Designing a minibinder against a Variovorax OmpA-like domain

Target, an OmpA-like domain-containing protein from Variovorax: MKYIFRPLLVAAVLASSSAMACKPVVVTRLTFAEGSADLEPAQIAKLANFVDRANSTFTKYLEVSIDGGATVKTPGRTPDEAARLAEQRARKVTQAYRQFQPNEIKLETTSNIYEDNRMSREAGNDFVVVQFHPDYEALKLPDCSPVPIPGFKR

Starting design, a 65-residue minibinder: MIFKAKAENGKVFYLDENGNIVKGADMHIIFSSDDGKLIILAYDKDSDKFLELEVDEEFKKAFYQ

Predicted starting complex, target first:
Amino acid sequence: MKYIFRPLLVAAVLASSSAMACKPVVVTRLTFAEGSADLEPAQIAKLANFVDRANSTFTKYLEVSIDGGATVKTPGRTPDEAARLAEQRARKVTQAYRQFQPNEIKLETTSNIYEDNRMSREAGNDFVVVQFHPDYEALKLPDCSPVPIPGFKR
Amino acid sequence: MIFKAKAENGKVFYLDENGNIVKGADMHIIFSSDDGKLIILAYDKDSDKFLELEVDEEFKKAFYQ
Repeated sequence: MKYIFRPLLVAAVLASSSAMACKPVVVTRLTFAEGSADLEPAQIAKLANFVDRANSTFTKYLEVSIDGGATVKTPGRTPDEAARLAEQRARKVTQAYRQFQPNEIKLETTSNIYEDNRMSREAGNDFVVVQFHPDYEALKLPDCSPVPIPGFKR
Repeated sequence: MIFKAKAENGKVFYLDENGNIVKGADMHIIFSSDDGKLIILAYDKDSDKFLELEVDEEFKKAFYQ
């Protein structure tokens, strides 16, 4: 071990590994028809392409999270119905994700319900968010500059 | 094209050059830091490149809340 490497390791430990580090997340959203949990062919293809591109963007990931969403409708969809729809959407995407992901990465699946307001209707809270969380400390990512960032230039 | 990110009512949206909400963006990368730095790259299929989005203060507030 060289002297330069030793001092850097000690300084990193003493300075707290989390201070001012830039933390990336790789994100996509999958959309659904109103009231549906069916994952349409175009969204299946989108998920497959996303997994492939995410796997090639960074070399190491801590976890993947899949979060299903649905909107409460008054009238039309009670909180319980929205919760079930969100859960079904998350489950369908998780099942498809497992078919496309060759790597062993920790997977967390959750779901949420949302209020029916103008922004929710315009934004389409009827989606599943898939997030890949890179191991930013192991990857030695620079600050929040896009250059030189390993995954950015790949 | 995605050109902005915006937050409203605790939700985050991506806007095109005309201010329309972009739905179904295929892929993006968010870089954030505890001191408030925020960079968003959206994947553009046509050029096979990541394009940096403009981030407004509402987005930063929602993201760091």

The site centred on an exposed target strand, Lys23 to Arg29, which paired with the binder's third strand. Nearby lay a target helix bearing Lys46, Phe50 and Arg53, and a loop running through Cys144 and Phe152. Every structure and binding effect described here was computed rather than measured.

The first candidate, with Y14A, F31Y and L41W, was predicted to weaken binding greatly. No reliable complex emerged. Binder Phe31 had nestled among target Cys22, Pro24 and Phe58, and binder Leu41 against target Phe152. An added hydroxyl or a bulky indole may have fitted these nonpolar surfaces poorly.

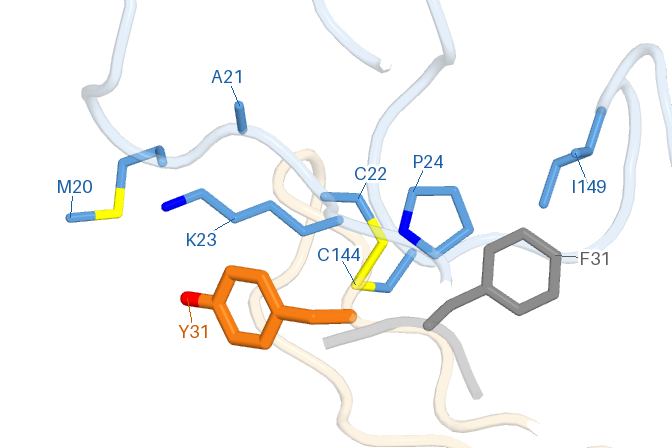
F31Y overlaid on the earlier pose near target Cys22, Pro24 and Cys144, with the old side chain gray, the new orange and the target blue. Here and below, any dashes link polar atoms that lie close in one sampled model; the description keeps to bonds found in a majority of the models.

With I21D, S32T and K60D, computed binding went far down, and the binder's placement was uncertain. Binder Ile21 had touched target Glu122, so an aspartate there might have been repelled, though no change was tested alone.

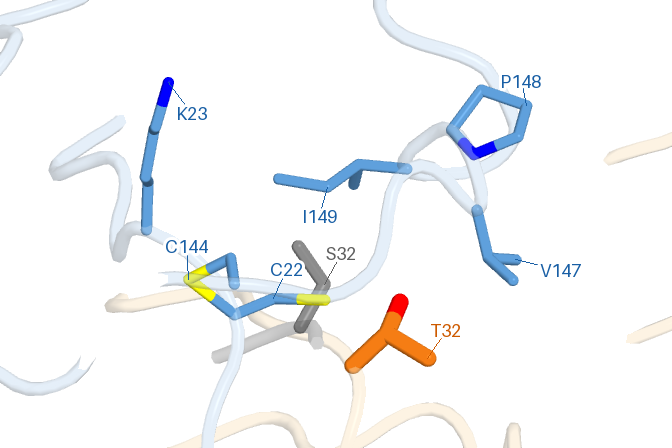
S32T near target Cys22, Lys23 and Cys144.

F13M, K23R and F50R together were predicted to be highly deleterious. This model also lacked a dependable pose. Binder Phe50 had rested on target Phe152, and arginine plausibly made a poor substitute in that hydrophobic contact.

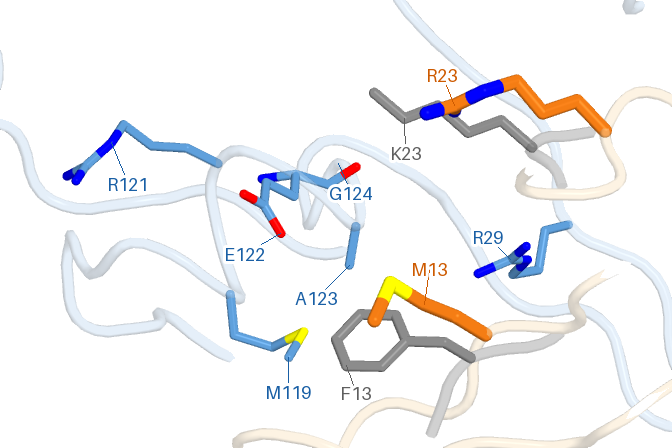
K23R and F13M overlaid on the earlier pose near target Met119, Glu122 and Ala123.

The combination F13M, D26E and D34E was predicted to be roughly neutral. Binder Met13 still touched target Met119, while binder Glu26 kept the backbone hydrogen bond to target Thr28 but lost the salt bridge to target Lys46. Because F13M was tolerated here, the preceding loss more likely came from the arginines.

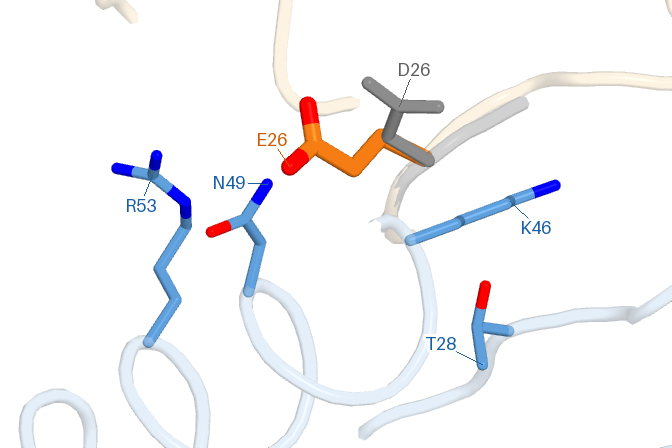
D26E near target Thr28 and Lys46.

A candidate carrying V12R, S33M and K45S was expected to be a weaker binder. Binder Met33 gained packing on target Cys22 and Cys144, but the pose shifted and contacts with target Tyr114, Ala123 and Asn125 disappeared. The local gain apparently did not repay those losses.

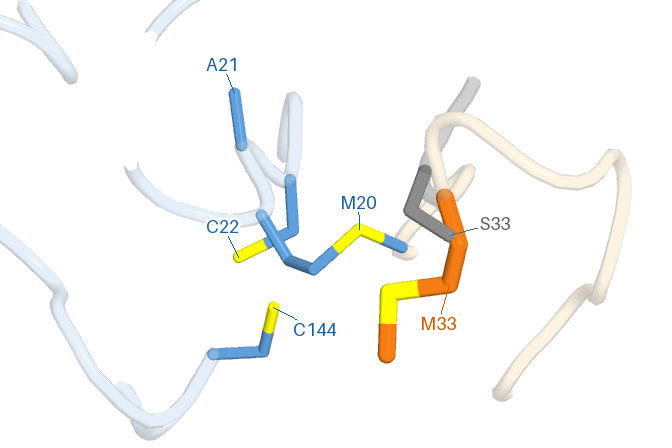
S33M near target Cys22 and Cys144.

G24D and F31A were predicted to strengthen binding, and this candidate replaced the start as the best design so far. Binder Ala31 retained only target Pro24 and Cys144 from the phenylalanine's contacts, and binder Asp24 had no lasting partner. Elsewhere, binder Ile2 and Val22 reached target Ala123 as other contacts faded. These exchanges did not clearly explain the gain.

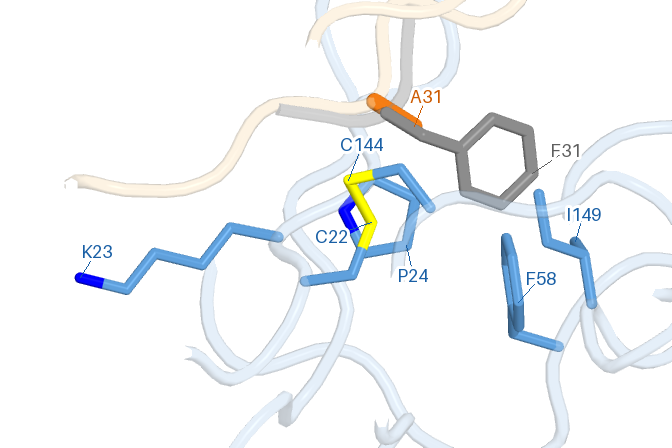
F31A near target Pro24, Phe58 and Cys144.

Computed binding went up with H28N, A31F and K49E, and all three were carried forward. The restored binder Phe31 covered target Cys22, Pro24, Phe58, Leu141, Cys144 and Pro146. Binder Asn28 preserved the backbone pairing with target Val27, and binder Glu49 formed a salt bridge with target Lys153, a suitable partner for the reversed charge. The credit could not be divided among them.

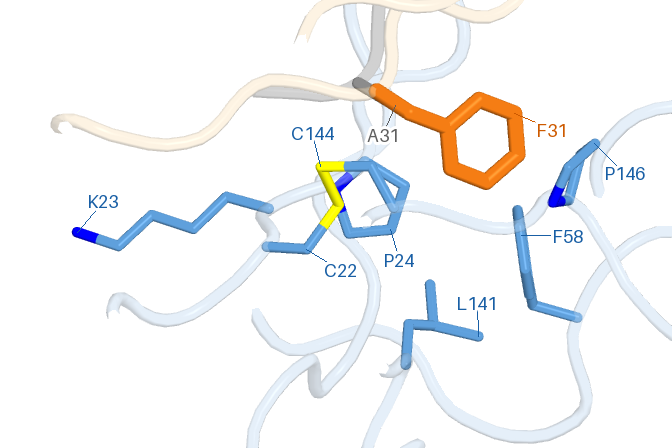
A31F near target Cys22, Pro24, Phe58 and Pro146.

M27L, I30V and E49L gave what was expected to be a much weaker binder. No trustworthy pose was found. The changes removed the acid that had paired with target Lys153, replaced a flexible methionine lying on target Phe50 and Arg53, and shortened a side chain in the paired strand. Any of these could have mattered.

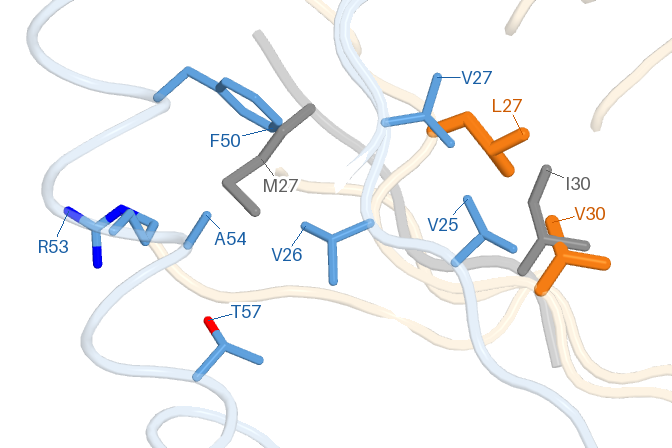
M27L and I30V overlaid on the earlier pose near target Val25, Phe50 and Arg53.

The pair E17D and I30T was predicted to weaken binding sharply, leaving the complex poorly defined. Binder Glu17 had made no persistent contact, whereas binder Ile30 had paired with target Val25, making I30T the likelier cause.

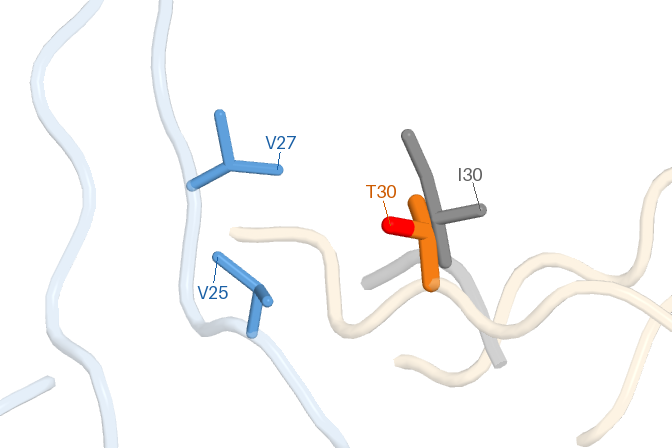
I30T near target Val25 and Val27.

When I21P accompanied I30T, computed binding again went far down without a credible pose. Binder Ile21 had only grazed target Arg29, although proline could have distorted its loop. The shared threonine remained a suspect.

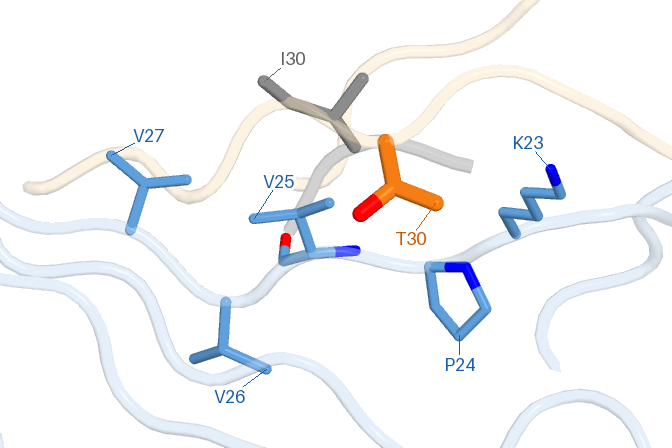
I30T overlaid on the earlier pose beside target Lys23 to Val27.

S32T, Y43F and D48E left computed binding about the same and were not kept. Binder Thr32 maintained the backbone pairing with target Lys23. Target Arg53 lost its hydrogen bond from binder position 43 and its salt bridge from position 48, but still packed against the new ring, suggesting that those polar links were dispensable here.

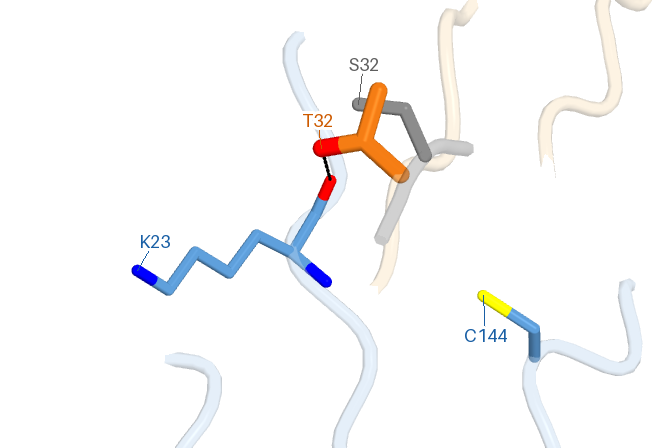
S32T near target Lys23 and Cys144.

The changes V22L, D34E and L41F were predicted to be deleterious. Binder Phe41 touched target Pro146 and Phe152 just as leucine had. Meanwhile, binder Leu22 only brushed target Arg29, where valine had packed, and binder Phe50 lost its hold on target Ile149 and Gly151. The larger side chains may have unsettled the fit.

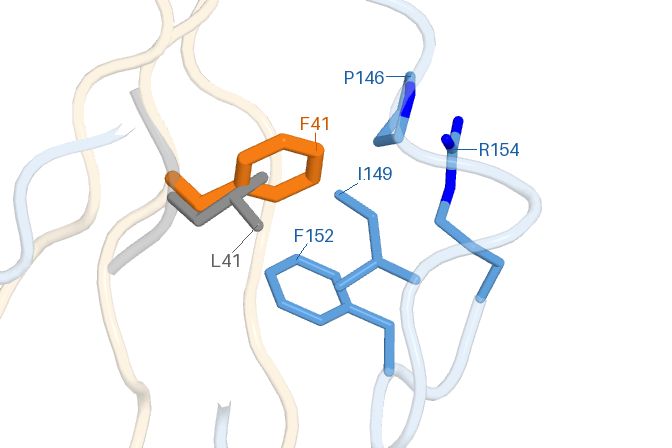
L41F near target Pro146 and Phe152.

Introducing E49Y, F50Q and E52I was predicted to weaken binding severely. The binder had no convincing placement. It had given up both the salt bridge to target Lys153 and the ring that lay on target Ile149 and Phe152. As with F50R, a polar side chain probably suited that surface badly.

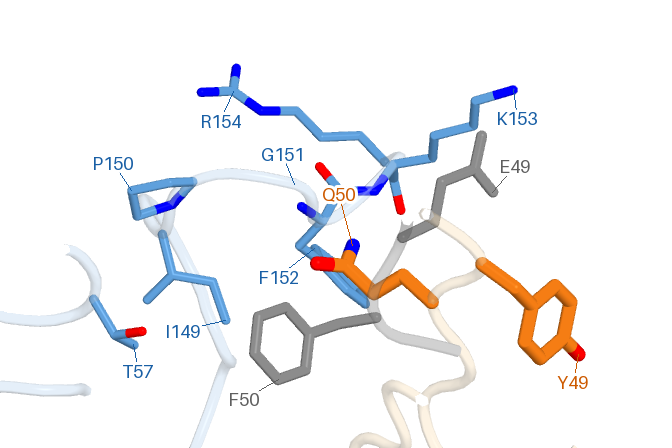
F50Q and E49Y overlaid on the earlier pose near target Ile149, Phe152 and Lys153.

I30T with Y43F was expected to be a far weaker binder. Binder Thr30 still paired with target Val25, and binder Phe43 still lay on target Arg53, though packing on target Arg29, Lys46 and Glu122 was lost. Y43F had been tolerated earlier, which again pointed to I30T. Its hydroxyl may have been unwelcome beside the target's valines, even with the backbone bonding intact.

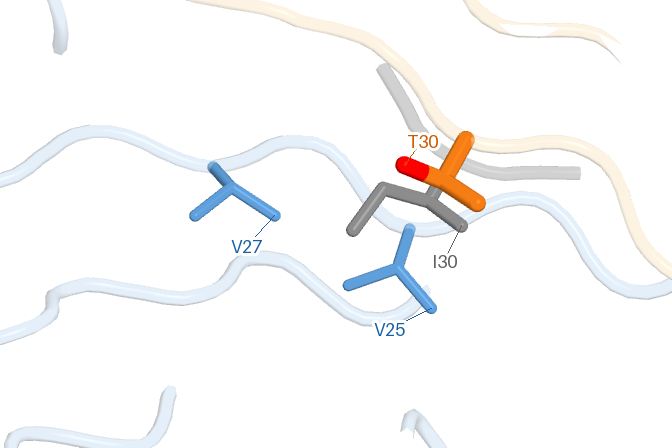
I30T beside target Val25 and Val27.

Computed binding went down steeply with I2K and D35N. Binder Lys2 lost the isoleucine's packing on target Glu122, despite its opposite charge. Binder Asn35 stayed on target Met20, but binder Lys37 lost its salt bridge to target Asp143. Either change might have loosened these outlying contacts.

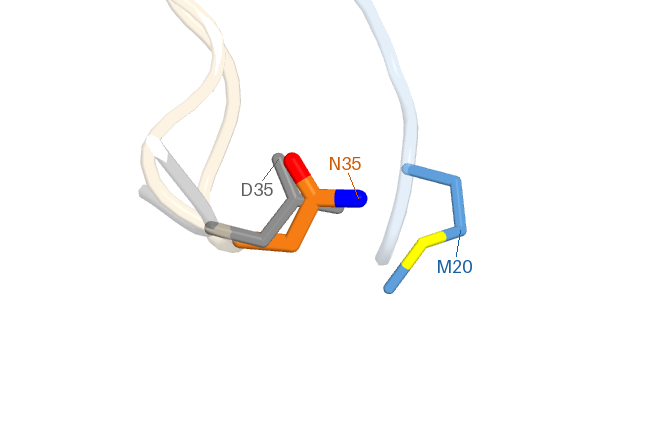
D35N near target Met20.

E17D, I39T and Y43F were predicted to be beneficial and were retained. Binder Thr39 traded packing on target Pro146 for a hydrogen bond to the backbone of target Cys144, giving its hydroxyl a partner. Binder Phe43 stayed on target Arg53, and binder Asp17 only skimmed target Met119. The new bond was a plausible contributor, though I39T was never isolated.

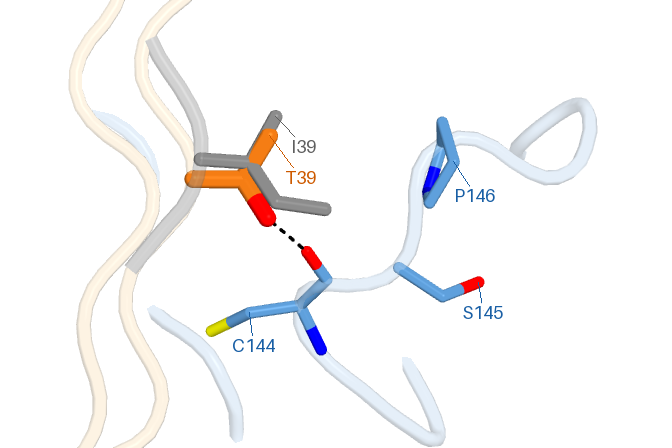
I39T near target Cys144, Ser145 and Pro146.

That candidate was the best overall, with a confidently modelled interface and far stronger predicted binding than the start. It carried E17D, G24D, H28N, I39T, Y43F and K49E, although the salt bridge from binder Glu49 no longer appeared.

Final design: MIFKAKAENGKVFYLDDNGNIVKDADMNIIFSSDDGKLTILAFDKDSDEFLELEVDEEFKKAFYQ

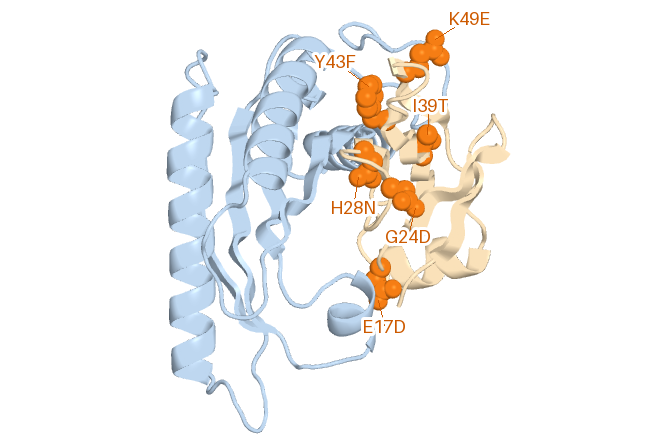
The whole final complex, with the target pale blue, the binder pale orange and side chains differing from the start as orange spheres.

The predictions favored a binder whose positions 28, 30 and 32 paired backbone to backbone with target Val27, Val25 and Lys23. Positions 28 and 32 allowed some variation, while every candidate replacing Ile30 fared much worse. Around that strand, the favored binder side chains were mostly nonpolar: Met27 on the target helix, Phe31 by target Pro24 and Phe58 (where alanine was also accepted), and Leu41 and Phe50 on target Phe152. Target Arg53 was well served by a ring at binder position 43, with or without a hydroxyl. Polar groups fitted where they had partners, as binder Thr39 and Lys37 did at target Cys144 and Asp143. Although drawn from combined changes, the predictions argued against threonine at binder position 30, polar replacements at 50, extra bulk at 41 and lysine at 2.